Nanobody recognition of a putative monooxygenase

The target is a putative monooxygenase from Streptomycetaceae.

Target sequence: MSEVTVVGRVVAKAGKEAELAQLLQAVIEPTRNEEGSLHYSIQQSIETPEEFIAIERWRHTEDLQRHFRSAHSQHLAAAVESLLAEPIKITTYRELTCGESPHEGDR

Starting nanobody, numbered sequentially along the chain: EVQLVESGGGVVQPGGSLRLSCAASGFDFSEYFMYWYRQAAGIERELIASISDDGEPYYVDSVKGRFTISRDNSENTMYLQMNSLRAEDTGLYYCATLKITPGYMILVWGQGTLVTVSS

Predicted structure:
Amino acid sequence: MSEVTVVGRVVAKAGKEAELAQLLQAVIEPTRNEEGSLHYSIQQSIETPEEFIAIERWRHTEDLQRHFRSAHSQHLAAAVESLLAEPIKITTYRELTCGESPHEGDR
Amino acid sequence: EVQLVESGGGVVQPGGSLRLSCAASGFDFSEYFMYWYRQAAGIERELIASISDDGEPYYVDSVKGRFTISRDNSENTMYLQMNSLRAEDTGLYYCATLKITPGYMILVWGQGTLVTVSS
């Protein structure tokens, strides 16, 4: 019932943007294959290329918690440690809907 | 709240052995990967071994075959058995784990335990 939307913000040290991007790209497919993963994509900021976000949707909060403990997440956290300008920021959201009927599709 | 305490470091001759321990508290130890890093003088910390929540180990090439990582979830403790020690293994050894808080995901560290390999 309680879908959760997540924005994970990851900021590279100067000169480490490409290396960080490669590591972030490597977790996309494993994350999309997780139970409860409804959406997972990585975006790089156009204005500040050192900044990346993960845009995520999870079926339940438990699926998000399991994702954080997954092998690919924990490996990523260890591998990126030296590349980050700041801690990874995780922000969770509840979708606001407009009350449309019928359902318009997937996000 | 998350606390990691390393122990077991010391001075040892080349070819010797040491066993390091990492006592963990303040989180659900059985659900998290645990990591050993080391830091030699003038070098940033480097990952040397990890162990998954269900006990699957990983090692970097420089320690593979000489070091064995293990965990005891009932004692909330991780170990590193170091055999065939070399001078280049000298450094400060840290255990680490992933801490997830509302708003942040970070690695947290112990204070480290010093290993000196000298003849």
């Amino acid at each position: 019932m309680s879908e959760v939307t997540v924005v994970g913000r990851v900021v590279a040290k100067a000169g480490k943007e490409a290396e960080l991007a490669q590591l972030l790209q490597a977790v996309i497919e494993p994350t999309r294959n997780e139970e409860g993963s409804l959406h997972y994509s990585i975006q790089q900021s156009i204005e500040t290329p050192e900044e990346f976000i993960a845009i995520e949707r999870w079926r339940h909060t438990e699926d998000l918690q399991r994702h954080f403990r997954s092998a690919h997440s924990q490996h990523l956290a260890a591998a990126v440690e030296s590349l980050l300008a700041e801690p990874i920021k995780i922000t969770t959201y509840r979708e606001l809907t407009c009350g449309e009927s019928p359902h318009e599709g997937d996000r | 709240e998350v606390q990691l305490v390393e122990s077991g470091g010391g001075v040892v001759q080349p070819g010797g052995s040491l066993r390091l321990s990492c006592a963990a508290s303040g989180f659900d130890f059985s659900e998290y990967f645990m990591y050993w890093y080391r830091q030699a003088a003038g070098i940033e910390r480097e990952l040397i071994a990890s162990i998954s929540d269900d006990g699957e180990p990983y090692y970097v090439d420089s320690v593979k075959g000489r070091f064995t990582i293990s965990r005891d979830n009932s004692e909330n403790t991780m170990y590193l058995q170091m055999n065939s020690l070399r001078a280049e293994d000298t450094g400060l050894y840290y255990c680490a784990t992933l801490k997830i808080t509302p708003g942040y995901m970070i690695l947290v560290w112990g204070q480290g335990t010093l290993v000196t390999v000298s003849s």

All structures and binding effects described here are computed predictions, not experimental measurements.

The first trial changes glutamate 31 to aspartate in the nanobody's CDR1, and predicted binding is essentially unchanged. Glu31 lies against the target's Arg69 and forms a salt bridge with it. The shorter aspartate keeps the contact but loses the bridge, which suggests that this ion pair contributes little. The starting design remains the current lead.

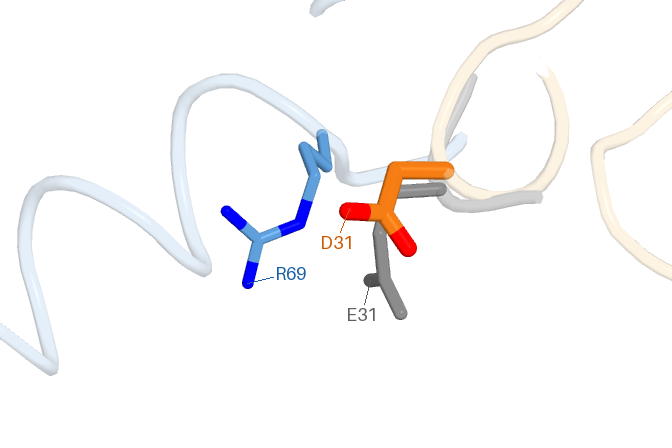
Glutamate 31 to aspartate beside target Arg69, with the old side chain in gray, the new one in orange and the target in blue. Only one of the repeated predictions is pictured each time, with dashes for its possible hydrogen bonds; the text goes by what most predictions agree on, which may be fewer bonds.

Also in CDR1, phenylalanine 33 to asparagine brings a predicted loss. Phe33 rests on the target's Ala71 and Gln74, both helical residues, and its backbone hydrogen-bonds to Gln74. The asparagine variant cannot be placed reliably on the target, so the cause is uncertain, though a small polar group plausibly covers this patch less well.

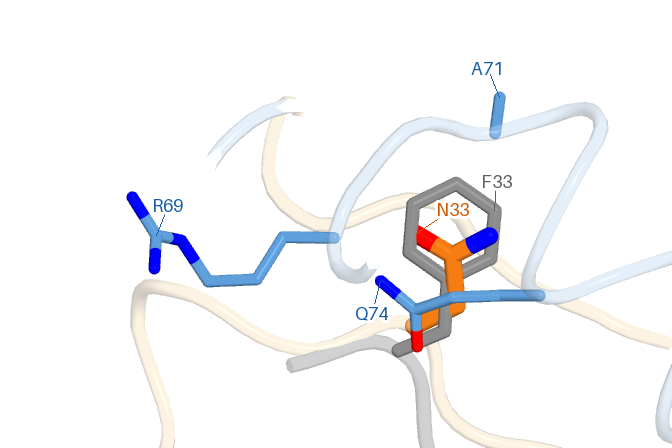
Phenylalanine 33 to asparagine, with target Arg69, Ala71 and Gln74.

In CDR3, leucine 98 to isoleucine makes no appreciable predicted difference. Leucine only grazes the target's Phe68, Gln74 and Ala77, whereas isoleucine, which branches closer to the backbone, settles against Gln74 and Ala77. The closer fit is not enough to displace the current lead.

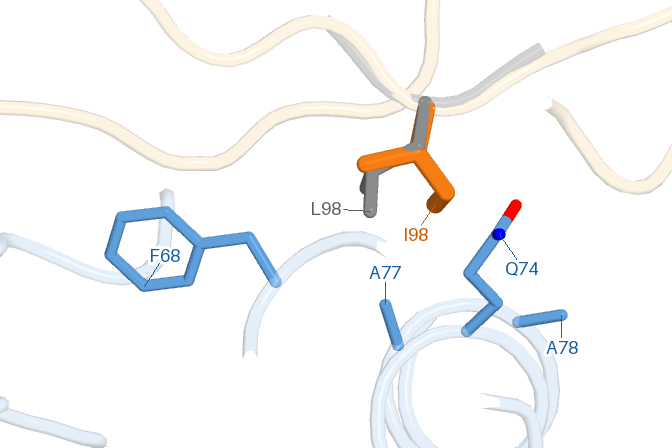
Leucine 98 to isoleucine, with target Phe68, Gln74, Ala77 and Ala78.

Further along CDR3, leucine 107 to alanine gives a predicted gain. Leucine presses on the target's Glu81, which alanine scarcely reaches. Elsewhere, nanobody Tyr35 adds a hydrogen bond to target Gln74 and framework Leu47 meets target Ala78, while Phe33 loses its backbone bond to Gln74. Removing nonpolar bulk beside a charged residue may let the nanobody seat better. This variant becomes the current lead.

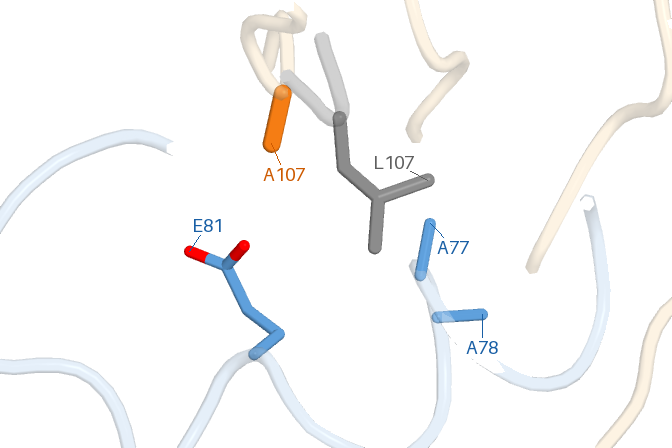
Leucine 107 to alanine, with target Ala77, Ala78 and Glu81.

The next trial changes tyrosine 35 to histidine in CDR1, and predicted binding holds level. Tyrosine hydrogen-bonds to both the backbone and side chain of target Gln74 and lies against Ala78. Histidine keeps only the Ala78 contact. Nanobody Leu98 now also meets Ala78, and Met105 stops packing against target Ile88. The tyrosine's hydrogen bonds appear dispensable, but the current lead stays.

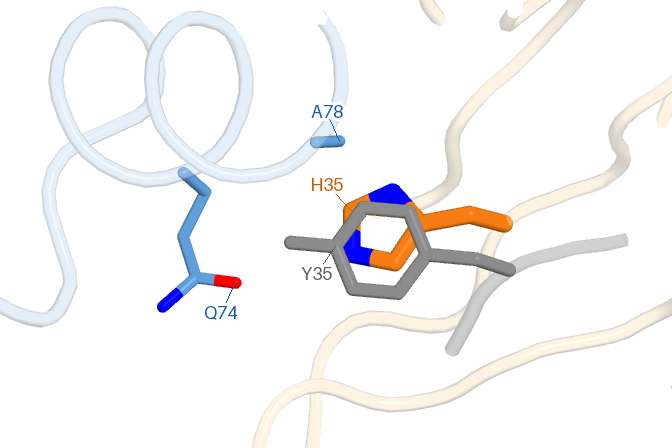
Tyrosine 35 to histidine, with target Gln74 and Ala78.

Tyrosine 58 to lysine in CDR2, together with lysine 99 to glutamine in CDR3, produces a predicted loss. Either residue at 58 contacts target His75, and neither at 99 engages the target steadily. Nanobody Tyr35 and Leu98 gain packing against target Gln74, and Tyr104 against Pro87, while Met105 loses its packing against Ile88. These contacts do not explain the loss, and neither mutation can be singled out.

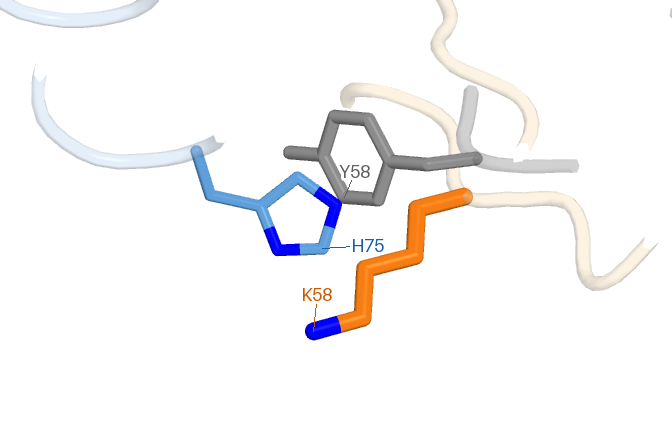
Tyrosine 58 to lysine, with target His75.

Changing leucine 98 to glutamine leads to a predicted loss. In the current lead, leucine sits against the target's Ala77, whereas glutamine merely brushes Ala77, Ala78 and Glu81. Alanine methyl groups offer an amide no hydrogen-bonding partner in exchange for the water it sheds, so a nonpolar side chain probably suits this site better.

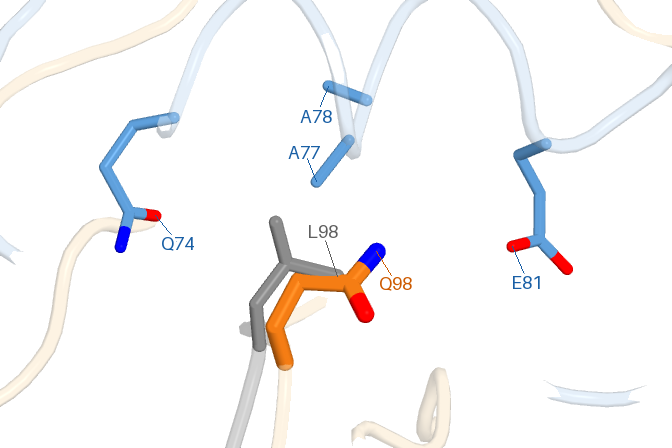
Leucine 98 to glutamine, with target Gln74, Ala77, Ala78 and Glu81.

Tyrosine 35 to threonine is tried with tyrosine 104 to arginine in CDR3, and the result is a predicted loss. Threonine gives up the hydrogen bonds to target Gln74 and hardly reaches Ala78. Arginine abandons the tyrosine's contact with target Lys89 and only skims Ile88 and Ile90. Nanobody Phe33 also trades target Ala71 for His75, and Met105 leaves target Phe68. Lost ring packing at either site, or a positive charge near Lys89, could be responsible.

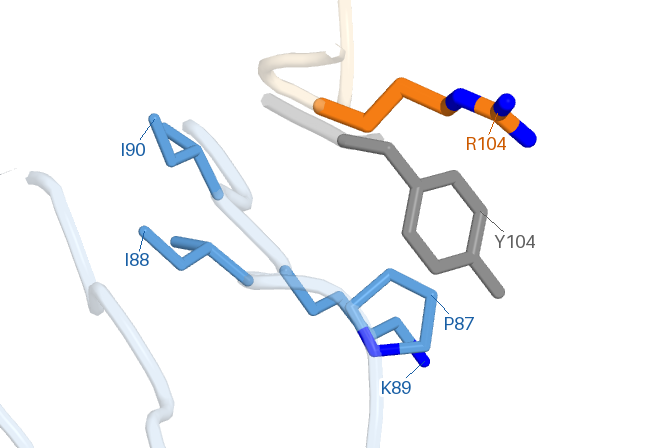
Tyrosine 104 to arginine, with target Pro87, Ile88, Lys89 and Ile90.

Phenylalanine 33 to leucine causes a large predicted loss. The ring covers target Ala71 and Gln74 in the current lead, but no dependable bound arrangement emerges with leucine. Since leucine is also nonpolar, hydrophobicity alone seems insufficient in this setting.

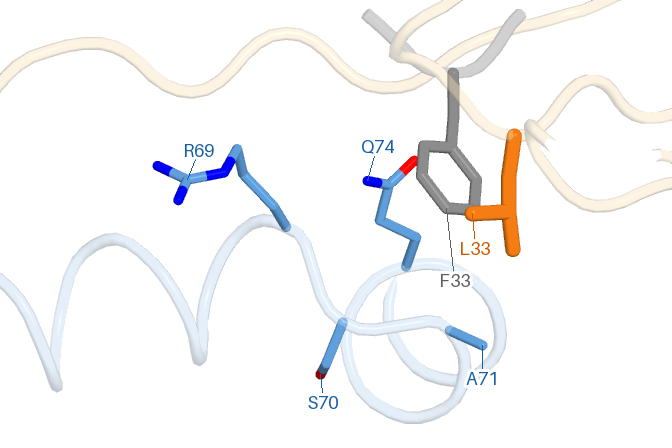
Phenylalanine 33 to leucine, with target Arg69, Ser70, Ala71 and Gln74.

With phenylalanine 33 to methionine, the predicted loss is large. The modelled complex is too uncertain to show what replaces the contacts with target Ala71 and Gln74. With the rest of the interface as it stands, a flexible chain may be a poor substitute for a flat, rigid ring.

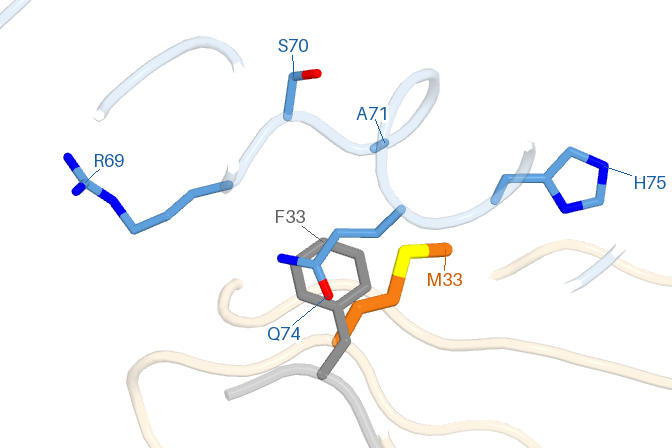
Phenylalanine 33 to methionine, with target Arg69, Ser70, Ala71, Gln74 and His75.

Pairing tyrosine 58 to valine with leucine 98 to isoleucine leaves predicted binding about where it was. Valine preserves the contact with target His75, and isoleucine the contact with Ala77. Position 58 apparently can do without a ring, at least in this pairing. Neither mutation is carried forward from this trial.

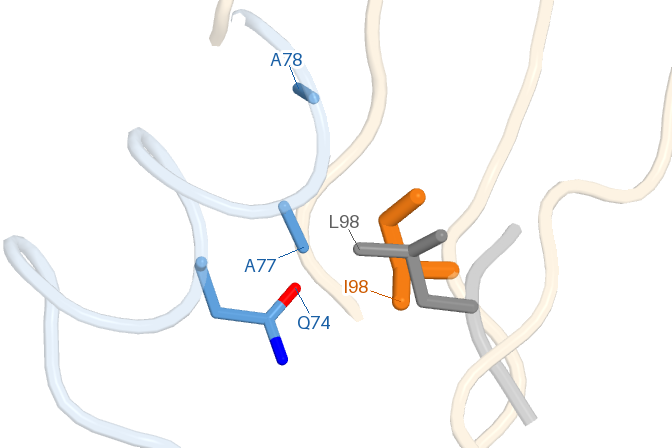
Leucine 98 to isoleucine, with target Gln74, Ala77 and Ala78.

Methionine 105 to arginine, in CDR3, yields neither a predicted gain nor a loss. Methionine lies among target Phe68, Ile88 and Ile90, and its backbone hydrogen-bonds to that of Ile88. Arginine keeps that bond and both isoleucine contacts, exchanges packing against Phe68 for Ala77, and hydrogen-bonds to target Ser73 and the Phe68 backbone. Its long hydrocarbon stem probably stands in for methionine, while the new bonds may only repay the cost of partly burying a charge. The current lead keeps methionine.

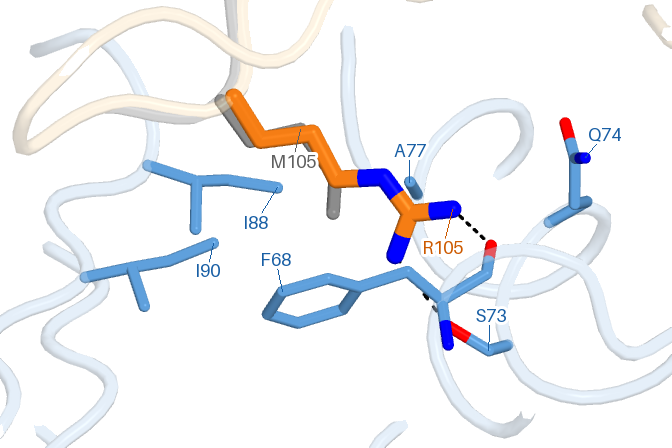
Methionine 105 to arginine, with target Phe68, Ser73, Gln74, Ala77, Ile88 and Ile90.

Glycine 103 to lysine, in the same loop, is predicted to be neutral. Both residues make a main-chain hydrogen bond to the backbone of target Ile90, an interaction that needs no particular side chain. Nanobody Leu98 picks up target Gln74, while Met105 loses packing against Ile88. Glycine is retained.

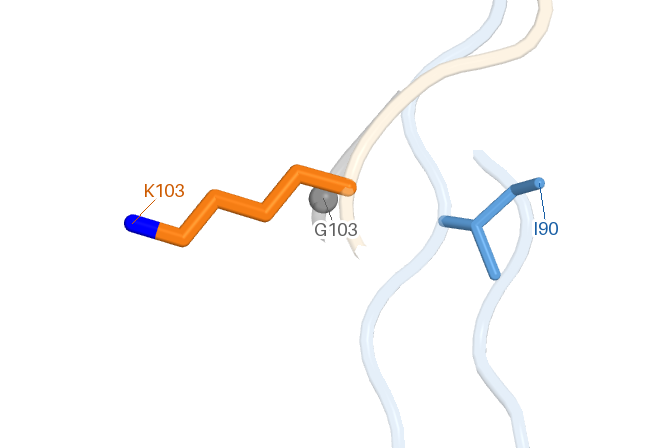
Glycine 103 to lysine, with target Ile90.

Changing phenylalanine 33 to glutamine results in a large predicted loss. The ring that lay on target Ala71 and Gln74 is gone, and the variant has no trustworthy placement from which to read new contacts. A flexible polar side chain presumably fails to supply the packing on which the current lead depends.

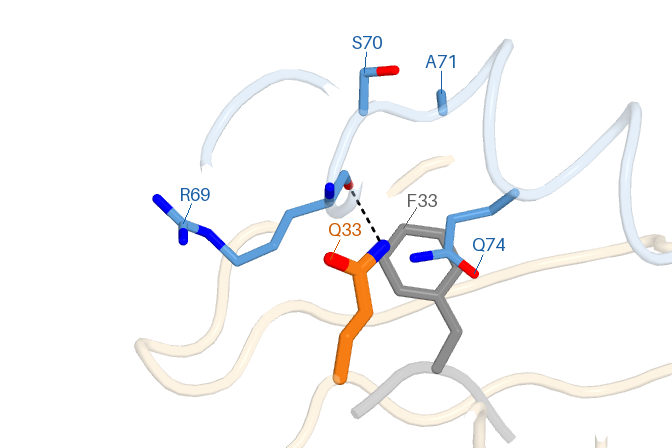
Phenylalanine 33 to glutamine, with target Arg69, Ser70, Ala71 and Gln74.

The next trial combines tyrosine 35 to histidine with leucine 98 to isoleucine, for a predicted gain. Histidine keeps the contact with target Ala78 and drops the hydrogen bonds to Gln74, while isoleucine rests on Ala77 as leucine did. Each mutation was neutral in earlier trials, so the benefit seems to need both. They may fit the adjacent alanines better together, although the contacts do not show how. The double mutant, which retains Ala107, becomes the current lead.

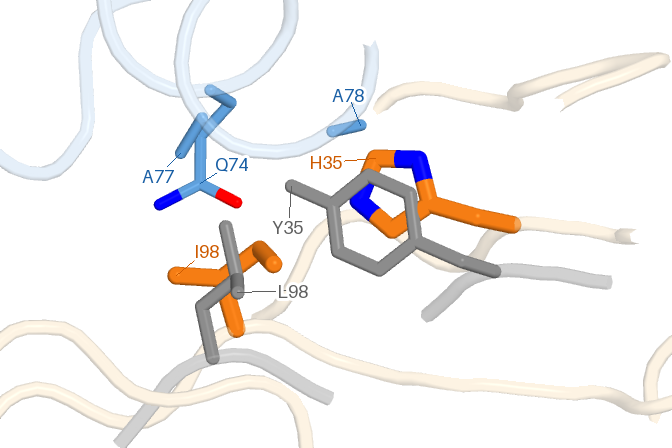
Leucine 98 to isoleucine and tyrosine 35 to histidine, with target Gln74, Ala77 and Ala78.

Phenylalanine 33 to methionine, joined by isoleucine 100 to methionine in CDR3, makes little predicted difference. Met33 keeps the ring's contacts with target Ala71 and Gln74 and adds His75. Met100 keeps target Phe68 and adds Ile90, and the backbone of nanobody Ile98 gains a hydrogen bond to Gln74. Methionine at 33 was very costly before, so its tolerance here may come from Met100, from His35 and Ile98, or from their combination. The current lead stands.

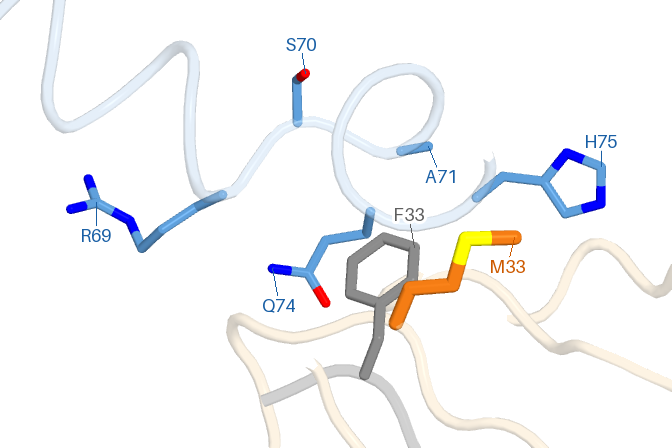
Phenylalanine 33 to methionine, with target Arg69, Ser70, Ala71, Gln74 and His75.

When tyrosine 58 to serine accompanies glycine 103 to tryptophan, predicted binding stays much the same. Serine nearly loses touch with target His75, while tryptophan preserves the backbone bond to Ile90. Nanobody Ile106 and Ala107 gain contacts with target Pro87 and Glu81, respectively. Both mutated sites appear tolerant of size changes, although opposing effects could cancel. Neither mutation is kept.

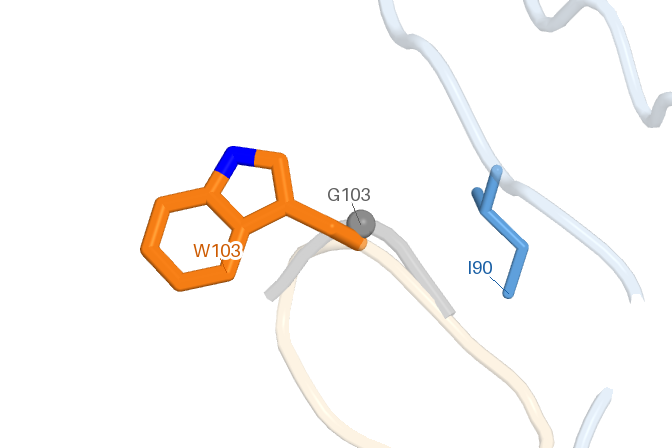
Glycine 103 to tryptophan, with target Ile90.

Proline 102 to asparagine, in CDR3, delivers a predicted gain. Proline has no lasting contact with the target, whereas the asparagine backbone hydrogen-bonds to target Lys89, and nanobody Ile106 comes to rest on Pro87. Proline's ring restricts the main chain, so removing it may let the loop align better with the target's strand. This variant becomes the current lead.

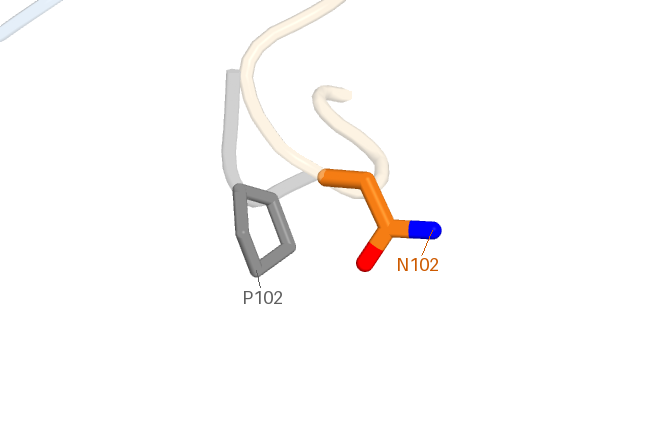
Proline 102 to asparagine in the nanobody.

That design is the best overall. It carries His35, Ile98, Asn102 and Ala107, and shows a large predicted gain over the starting nanobody, with a confidently modelled interface.

Final sequence: EVQLVESGGGVVQPGGSLRLSCAASGFDFSEYFMHWYRQAAGIERELIASISDDGEPYYVDSVKGRFTISRDNSENTMYLQMNSLRAEDTGLYYCATIKITNGYMIAVWGQGTLVTVSS

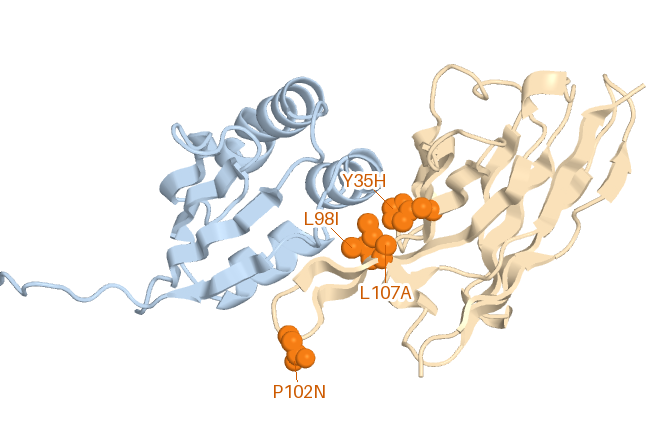
The final complex, with the target in pale blue, the nanobody in pale orange and side chains that differ from the start as orange spheres.

Against the target's helical surface, the predictions favor close, mostly nonpolar packing. Nanobody Phe33 covers target Ala71 and Gln74, His35 paired with Ile98 covers Ala77 and Ala78, and Ile100 meets Phe68. Beside target Glu81, a small alanine at 107 is preferred to leucine. The framework extends this surface: Tyr37 hydrogen-bonds to the backbone of target Ala78, Leu47 lies on Ala78 and Ala79, Trp109 meets Glu81, and Glu44 forms a salt bridge with Lys13.

Along the target's strand and adjoining loop, from Pro87 to Ile90, the predictions favor backbone hydrogen bonds from nanobody positions 102, 103 and 105, with Tyr104 and Ile106 packed alongside. Asparagine is preferred to proline at 102, position 103 accepts large side chains, and 105 is served by a long one that reaches the target's isoleucines. Side-chain polar bonds at 31, 35 and 105 bring no clear predicted advantage.

The predictions weigh most heavily against replacing Phe33 on its own, since methionine is tolerated there only alongside other changes. They also disfavor polar glutamine at 98, Thr35 combined with Arg104, and Lys58 combined with Gln99.